The target is an LTXXQ motif family protein from the Bacteroidota/Chlorobiota group.

Target sequence: MTTTIAIRTLVLAGIIAFGAAEMSAQQPVESRVRRVPVSQQHLQPTSVAPIAASAKSELKLTAQQSTKIAAMSNQVAALQAERTKLWSEYKAITARPDYSDDIAFAEAAPRMKRIVEINEQLAPIVARHKTEIATVLNPTQLSRVNTLAASAN

Starting minibinder sequence: SKLLKELKELIKESPNYKVAAIYPVYQIQKALEKEGKKVDIKDIKNLDDLFEAIDKLLEAIKDDPEFQEEVIKAMMESVKEAQ

Co-folded model of the target and the binder:
């Protein structure tokens, strides 16, 4: 087998704009105003575990659920927060009136590179979380967490 | 190729597009590495480095021109999403 089929899937899924288009086509729920904005594509993959952890009272998590969700949140919270901060700094840099090629490569590019590195580190963890969260939370809790995640931007 | 020239011309249009192209370049590199195709990309410090990196990625998949075209189109779409 040529490696092109497996490589095609990984490469195309990894390109943010192309992957975001596929995710938009995979939104079957009738309430469409809650889809993830396109501008958040650099913030994928993302685990909802931190959102679930901070909403434990609203979700009425049991002690067992809380412990498992907190452990999952600890695996991703720092990296997801760093990525959010980098993206905010990147946007601020690109909005500068003196923004130029030199500033783009000296200041914006290193932040973009770190975001890519964070996304690579998060990918296997977030993939595991998508399965694990569904086994920890009941359907009502899971639906509420996904709604909160869509609202958070 | 014609699409490659279009991509490079798009990237030249603004500093935003130049940096926006860096993300898909590294994503493609990481995806290729996972499938056993190591592409050595040095730090991207200027436009020439960026274009060299793109050329290296496309060379790594030269046996599949249809895939090269898909990658170039996906990169163009990713760059156009930049503000």
């Amino acid at each position: 087998m040529t490696t092109t089929i497996a490589i095609r899937t990984l490469v195309l899924a990894g390109i943010i704009a192309f992957g975001a288009a596929e995710m938009s086509a995979q939104q079957p729920v009738e309430s469409r105003v809650r889809r993830v904005p396109v501008s958040q594509q650099h913030l994928q993959p993302t685990s909802v575990a931190p959102i679930a952890a901070s909403a434990k009272s609203e979700l009425k998590l049991t002690a067992q659920q809380s412990t498992k969700i907190a452990a999952m949140s600890n695996q991703v919270a720092a990296l997801q927060a760093e990525r959010t901060k980098l993206w905010s700094e990147y946007k601020a840099i690109t909005a500068r009136p003196d923004y130029s090629d030199d500033i783009a490569f000296a200041e914006a590019a290193p932040r973009m590179k770190r975001i890519v590195e964070i996304n690579e580190q998060l990918a296997p963890i977030v993939a595991r979380h998508k399965t694990e969260i569904a086994t920890v939370l009941n359907p009502t809790q899971l639906s509420r967490v996904n709604t909160l995640a869509a609202s958070a931007n | 190729s014609k699409l490659l020239k279009e991509l490079k011309e798009l990237i030249k249009e603004s500093p935003n597009y130049k940096v926006a192209a860096i993300y898909p370049v590294y994503q493609i590199q990481k995806a290729l590495e996972k499938e056993g195709k190591k592409v050595d990309i040095k730090d991207i410090k200027n436009l020439d480095d960026l274009f060299e990196a793109i050329d290296k990625l496309l060379e790594a998949i030269k046996d599949d021109p249809e895939f090269q075209e898909e990658v170039i189109k996906a990169m163009m779409e990713s760059v156009k999403e930049a503000q």

All structures and binding outcomes described here are computational predictions, and none comes from a laboratory assay.

## Variant 1: A20I and L32G

Both swaps fall in helix 2 of the starting binder, which serves as the first parent. A20 grazes target Y90, and L32 grazes target I7. The variant scores far below the parent and is set aside. It cannot be placed reliably on the target, so there are no new contacts to interpret. Isoleucine may crowd a site suited to alanine, or glycine may destabilize the helix.

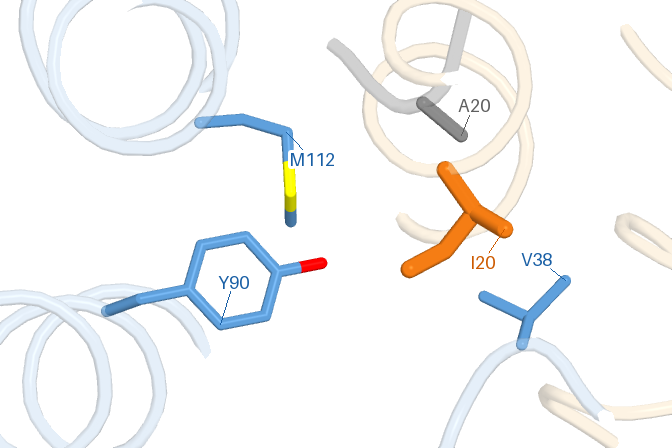
Binder swap A20I is shown with target V38, Y90 and M112, with the old side chain in gray, the new one in orange and target residues in blue. Only one of the repeated predictions is pictured each time, with dashes for its possible hydrogen bonds; the text follows the consensus of the predictions, so the two can differ.

## Variant 2: P15A and Y23F

In binder helix 2, P15 rests against target Y99, S100 and D101, while Y23 meets target H42, M112 and V116 and hydrogen-bonds to N119. The modelled interface improves, and this variant becomes the parent. A15 keeps Y99 and S100. F23 gives up the hydrogen bond but adds target S39 and I115, while binder F67 loses target I7. Phenylalanine may suit this largely nonpolar patch because it has no hydroxyl to desolvate, although either swap could be responsible.

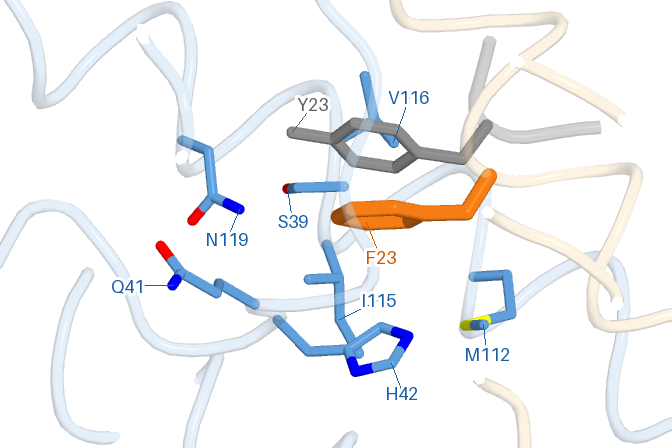
Binder swap Y23F is shown among target S39, H42, M112, I115, V116 and N119.

## Variant 3: K18R and F67L

Binder K18, in helix 2, forms a salt bridge with target D101 and lies along F105. Binder F67, in helix 4, contacts target R8 and V11. The result is a much poorer predicted binder, and the parent stays. R18 retains the lysine's contacts, and L67 trades V11 for target I7. These modest changes do not explain so large a decline.

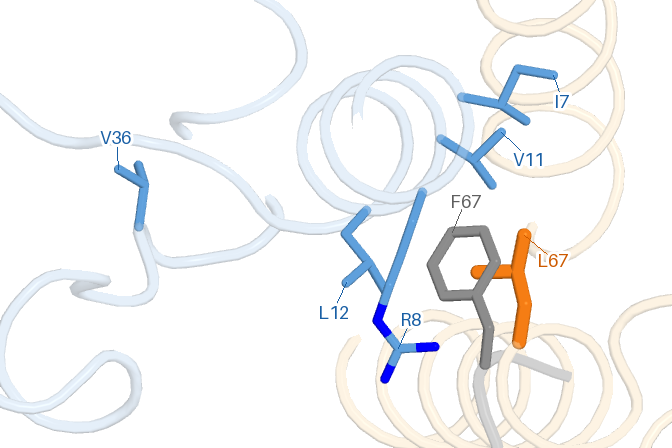
Binder swap F67L appears with target I7, R8, V11, L12 and V36.

## Variant 4: A15P and Y26F

Proline returns at binder position 15, where alanine touches target Y99 and S100. Further along helix 2, Y26, which lies against target K113 and V116, loses its hydroxyl. The modelled interaction gets weaker, so neither swap is kept. P15 regains target D101, and F26 keeps the tyrosine's partners. Proline's constrained backbone may be less suitable here than alanine's, but an effect of the missing hydroxyl cannot be excluded.

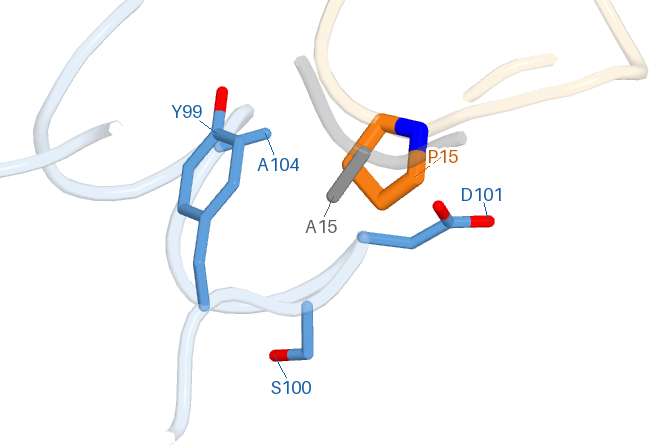
Binder swap A15P is drawn beside target Y99, S100, D101 and A104.

## Variant 5: F23Y and F67G

Binder F23 sits among target S39, H42, M112, I115 and V116, and binder F67 leans on target R8 and V11. This variant scores below the parent and is dropped. Y23 recovers its hydrogen bond to target N119 but loses S39 and I115, and G67 makes no lasting contact. The result fits a preference for phenylalanine at position 23, though glycine also removes a large side chain and may loosen helix 4.

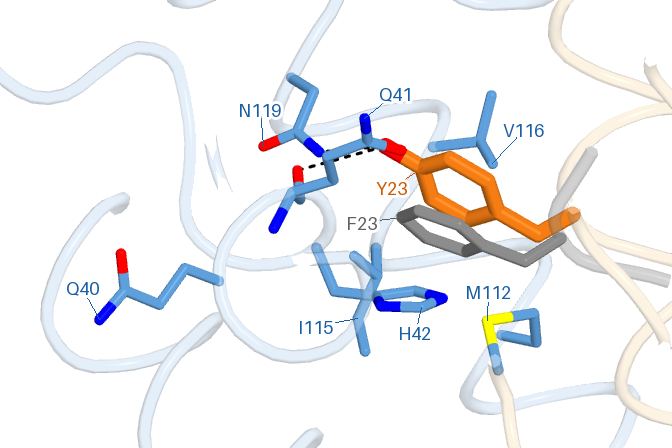
Binder swap F23Y is shown with target H42, M112, I115, V116 and N119.

## Variant 6: Q27T

Q27, in binder helix 2, hydrogen-bonds to the backbone of target S39 and touches V116. Predicted binding is essentially unchanged, and the parent is retained. T27 contacts target G14 instead, while binder A15 picks up target D101. The glutamine's hydrogen bond thus seems dispensable, or is offset by the new contacts.

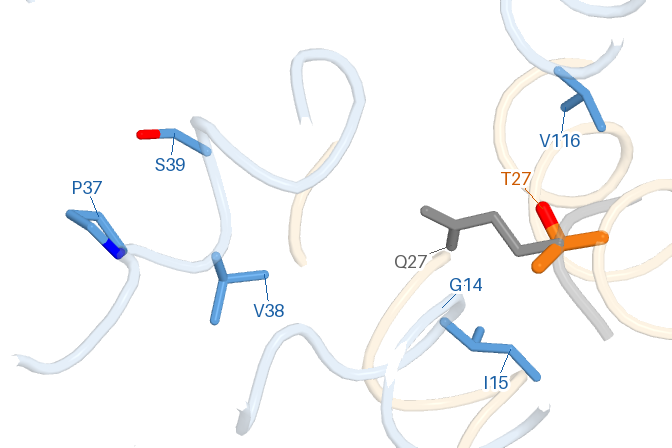
Binder swap Q27T appears with target G14, V38, S39 and V116.

## Variant 7: P24Y

Binder P24 lies within helix 2, against target V38. With tyrosine in its place, the design is a better predicted binder and becomes the parent. Y24 only brushes target G14, but binder N16 gains a hydrogen bond to target Y99, and binder V19 reaches target M112. The benefit is probably indirect. Proline lacks the amide hydrogen needed for helical hydrogen bonding, so replacing it may let the helix settle more favorably against the target.

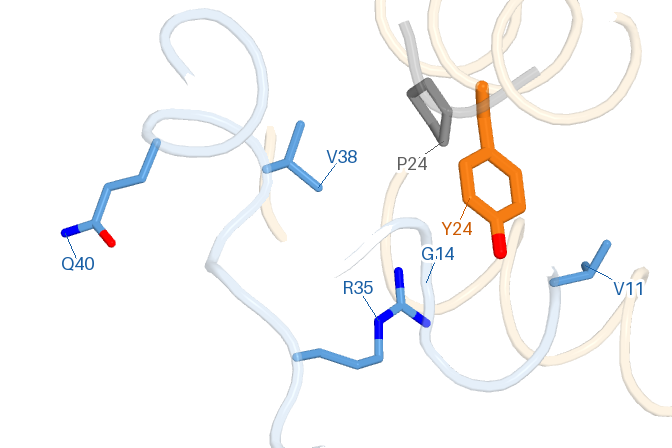
Binder swap P24Y is drawn with target V11, G14, R35, V38 and Q40.

## Variant 8: N16D and K18R

Near the start of binder helix 2, N16 hydrogen-bonds to target Y99, and K18 pairs with target D101 while touching F105. The modelled interface deteriorates sharply, and both swaps are discarded. D16 makes only marginal contact with Y99, R18 preserves the salt bridge and the F105 contact, and binder K34 gains packing against target E120. Aspartate may be costly because it loses the hydrogen bond and adds negative charge near D101. However, K18R also features in the steep decline of variant 3, so arginine remains suspect.

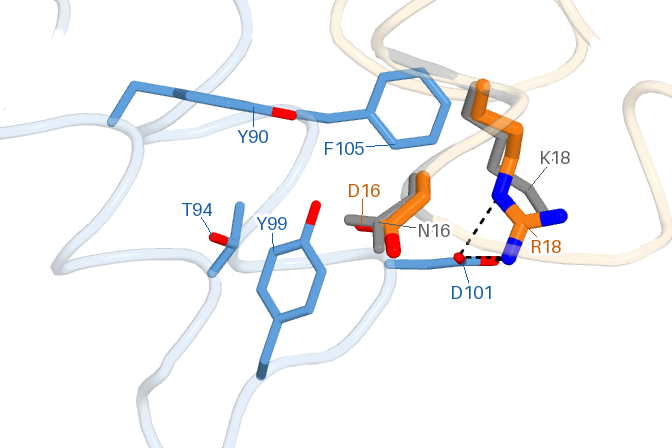
Binder swaps K18R and N16D are shown with target Y90, T94, Y99, D101 and F105.

## Variant 9: I28E and K37F

I28, in binder helix 2, lightly touches target V11 and I15, and K37, in a binder loop, contacts target I7. The variant scores above the parent, and both swaps are carried forward. Neither new residue holds a persistent contact with the target. The binder shifts so that its F23 gains target I115, while its E35 leaves target I7 and its F67 leaves target R8 and V11. Releasing the target's N-terminal segment may allow better seating around F23, but the contributions of the two swaps cannot be separated.

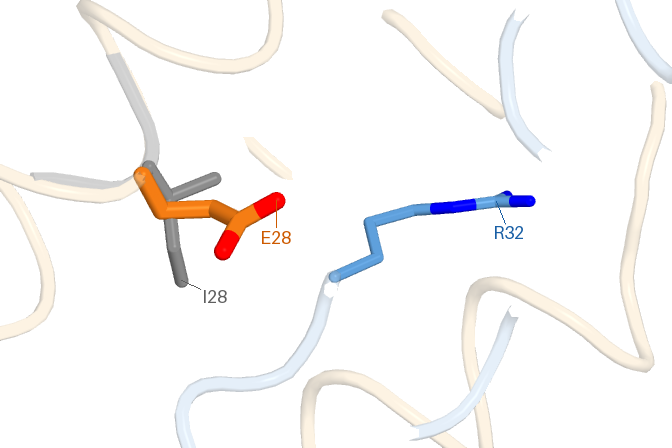
Binder swap I28E is shown near target R32, with the old binder laid onto the new pose.

## Variant 10: A15H

In the current parent, binder A15 touches only Y99, in a target loop. The histidine variant scores about level with the parent and is not adopted. The pose moves, and H15 contacts target Y99, S100 and D101, hydrogen-bonding to both the backbone and side chain of D101. These added bonds may do little more than repay the cost of taking polar groups out of water.

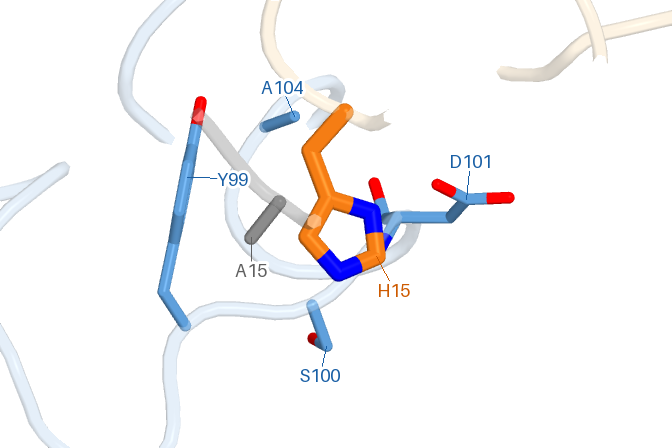
Binder swap A15H appears beside target Y99, S100, D101 and A104.

## Variant 11: A15S and Y26D

Serine replaces binder A15, next to target Y99, and aspartate replaces binder Y26, which covers target K113 and V116. The modelled interaction gets much weaker, leaving the parent in place. In a shifted pose, S15 keeps Y99 and hydrogen-bonds to target D101, but D26 scarcely reaches K113. Binder V19 loses target A108, binder F23 loses target I115, and binder D43 loses its salt bridge to K113. Since position 15 tolerates a polar histidine, the likelier cause is aspartate, which is short, charged and a poor helix former.

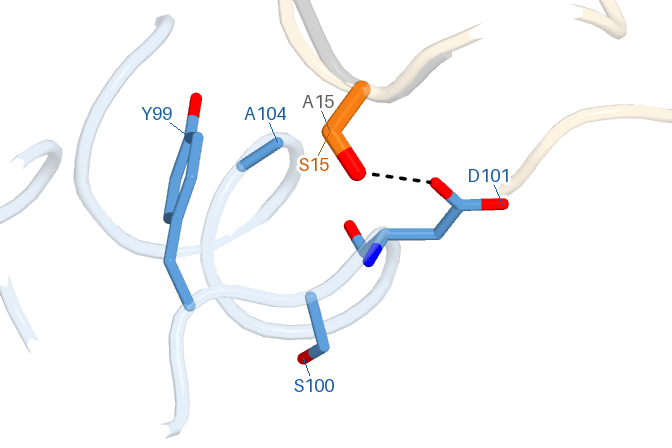
Binder swap A15S is shown with target Y99, S100, D101 and A104, with the old binder superimposed on the new pose.

## Variant 12: Q27L and K45V

Binder Q27 now rests against target R34, and K45, in a binder loop, skims target F105. The pair yields a far poorer predicted binder and is not kept. The binder adopts a different pose, in which L27 has no stable partner and V45 just reaches target I16. Replacing polar side chains with hydrophobic ones may favor a competing arrangement, though the contacts do not reveal which swap drives it.

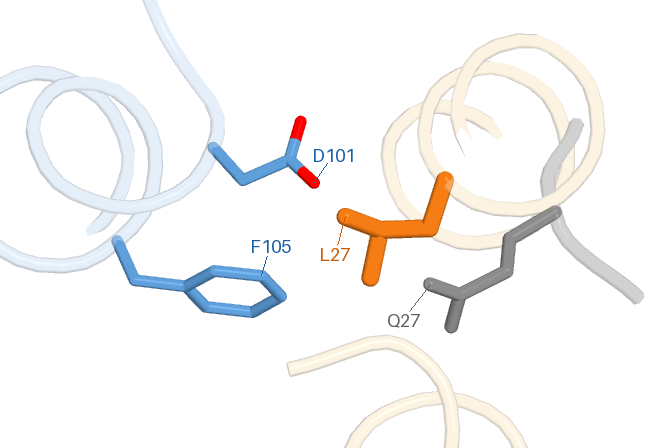
Binder swap Q27L is drawn with target D101 and F105, with the old binder overlaid on the new pose.

## Variant 13: F23S and A31Q

In binder helix 2, F23 nestles among target H42, M112, I115 and V116, whereas A31 only grazes target R34. The modelled interface deteriorates, and the parent stands. S23 hydrogen-bonds to H42 and keeps M112 but loses I115 and V116. As the pose adjusts, binder Q27 gains V116 and binder N16 loses its hydrogen bond to target Y99. Serine is probably too small and polar to replace the ring, although Q31, which makes no sustained contact, could also contribute.

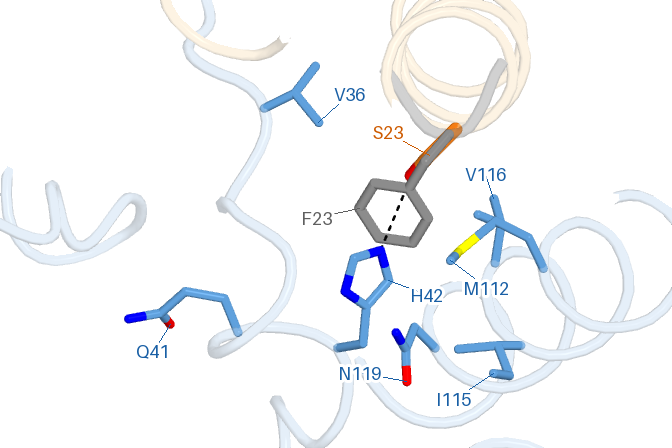
Binder swap F23S is shown among target H42, M112, I115, V116 and N119.

## Variant 14: Y26L and E70D

Binder Y26 lies across target K113 and V116, and E70, in binder helix 4, has glancing contact with target V29 and V33. The modelled interaction holds about steady, and the parent is unchanged. L26 keeps both of the tyrosine's partners, while D70 has no consistent contact. This suggests that position 26 needs nonpolar bulk against the valine and the lysine's hydrocarbon stem more than it needs a ring or hydroxyl.

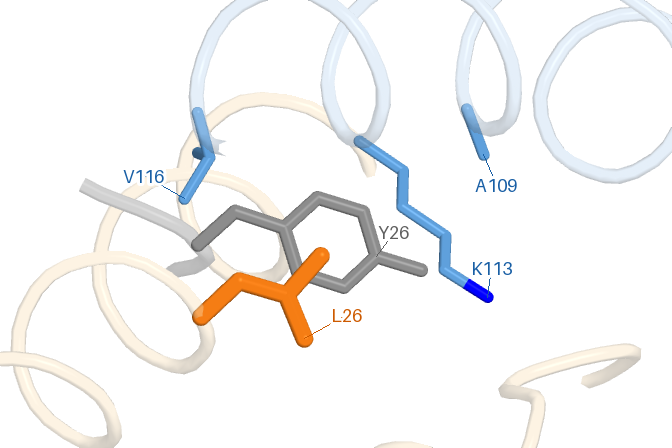
Binder swap Y26L appears with target A109, K113 and V116.

## Variant 15: Y26K and Q27D

Charged residues replace binder Y26, which contacts target K113 and V116, and binder Q27, which contacts target R34. The variant falls far below the parent in predicted binding and is dropped. K26 hardly touches K113, although salt bridges form between D27 and R34 and between binder K30 and target E120. In the shifted pose, binder F23 gains target A109 and K113, but binder V19 loses target A108 and M112, and binder I22 loses A109. The new ion pairs apparently cannot compensate for lost nonpolar packing, and K26 may also be repelled by K113.

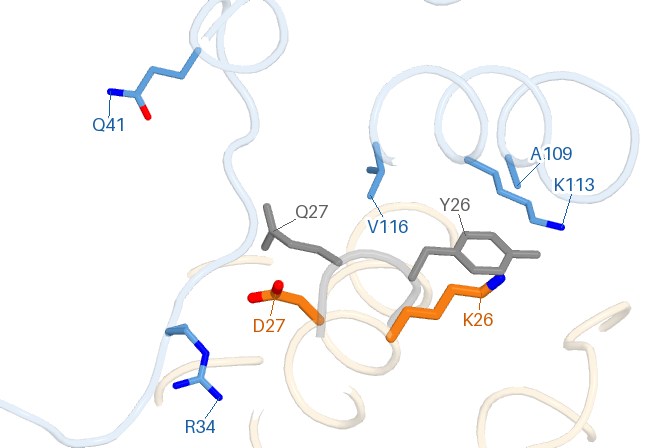
Binder swaps Q27D and Y26K are shown with target R34, Q41, A109, K113 and V116.

## Variant 16: I22L

I22, in binder helix 2, sits against target F105 and A109. Leucine gives a comparable predicted binder, and the parent keeps isoleucine. L22 touches the same residues, suggesting that this site accepts either branching pattern in a hydrophobic side chain of this size.

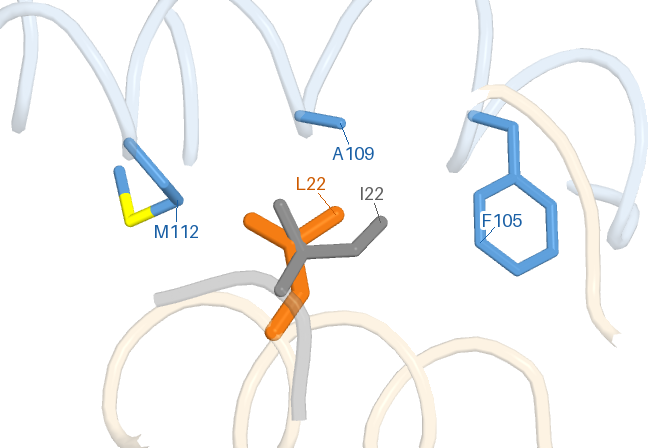
Binder swap I22L is drawn beside target F105, A109 and M112.

## Variant 17: V19F and I22Q

Binder V19 fits among target Y90, A104, A108 and M112, while I22, a helical turn away, meets target F105 and A109. The modelled interface deteriorates greatly, and neither swap is retained. F19 gains target V38 and A109 but loses A104, and Q22 keeps only F105. The binder moves, separating its F23 from target H42. The larger ring may wedge the helix out of position, and glutamine may be too polar for its site.

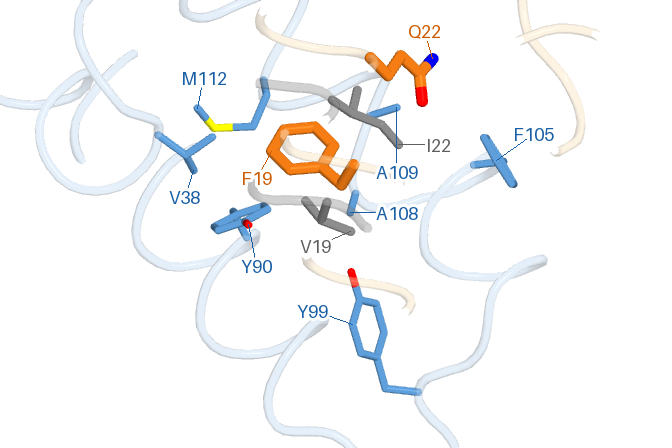
Binder swaps V19F and I22Q appear with target V38, Y90, F105, A108, A109 and M112.

## Variant 18: V19I

Binder V19, surrounded by target Y90, A104, A108 and M112, grows by one methylene group. The variant scores on a par with the parent, which stays. With a shift in pose, I19 preserves the valine's contacts and adds target A109. The site appears to have room for a slightly larger aliphatic residue without rewarding it.

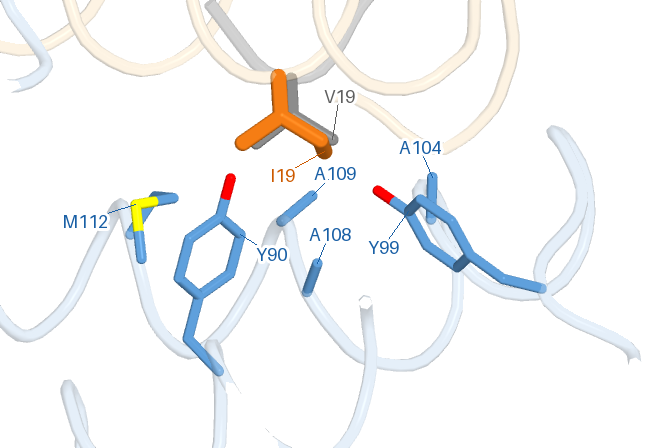
Binder swap V19I is shown among target Y90, A104, A108, A109 and M112.

## Variant 19: E77Q

E77, in binder helix 4, has no regular contact with the target. Removing its charge leaves the modelled interaction about as strong as before, and the swap is not kept. The pose shifts, but Q77 likewise finds no lasting partner, so this charge probably matters little.

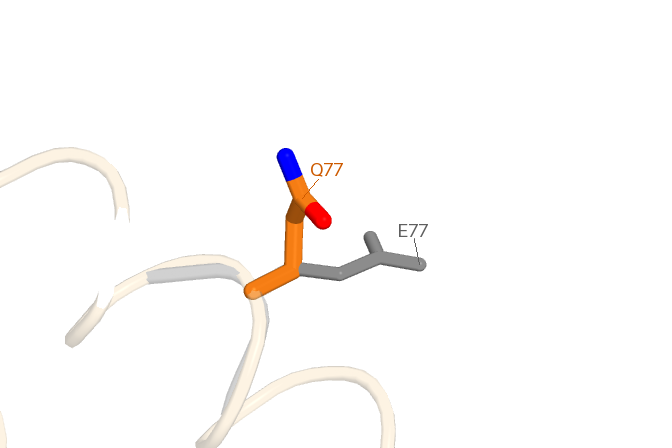
Binder swap E77Q is shown with the old binder laid onto the new pose and no target residue close enough to draw.

## The resulting design

The best design is variant 9, which carries P15A, Y23F, P24Y, I28E and K37F. It is a far better predicted binder than the starting design, and its interface is modelled with confidence.

Final sequence: SKLLKELKELIKESANYKVAAIFYVYQEQKALEKEGFKVDIKDIKNLDDLFEAIDKLLEAIKDDPEFQEEVIKAMMESVKEAQ

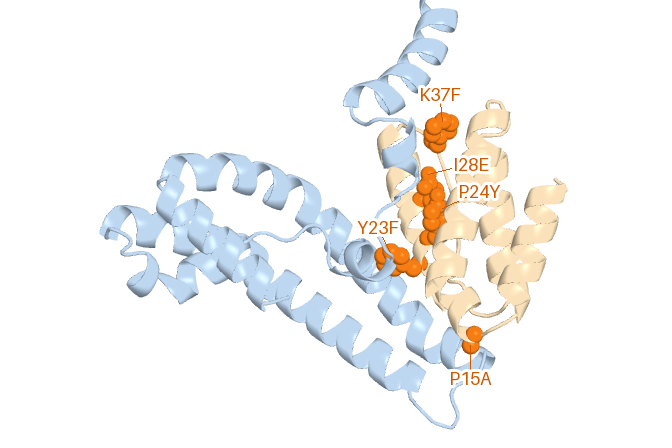
The whole final complex is shown with the target in pale blue, the binder in pale orange and the side chains that differ from the start as orange spheres.

## What the predictions favor

The predictions favor an interface carried by the nonpolar face of binder helix 2. Position 19 suits valine or isoleucine against target Y90, A104, A108 and M112, and position 22 suits isoleucine or leucine against target F105 and A109. Position 23 appears to prefer phenylalanine among target H42, M112, I115 and V116, while position 26 accepts tyrosine or leucine over target K113 and V116.

Polar contacts flank this face. Binder N16 hydrogen-bonds to target Y99, and binder K18, K34 and D43 form salt bridges with target D101, E120 and K113, respectively. Binder I44 and L47 add packing around target F105, although they, like K34 and D43, are never varied. Extra hydrogen bonds from position 15 bring no evident benefit, whereas gains can come from residues with little direct contact, most clearly tyrosine in place of proline at position 24.

The predictions argue against that proline and, less certainly because the swaps come in pairs, against proline at 15, aspartate at 16, arginine at 18, a large ring at 19, a polar residue at 22 or 23, and a charge at 26. The same caution applies to shrinking F67 or making positions 27 and 45 hydrophobic. Overall, they favor well-fitted hydrophobic side chains at binder positions 19, 22, 23 and 26 over new polar bonds gained at the expense of that packing.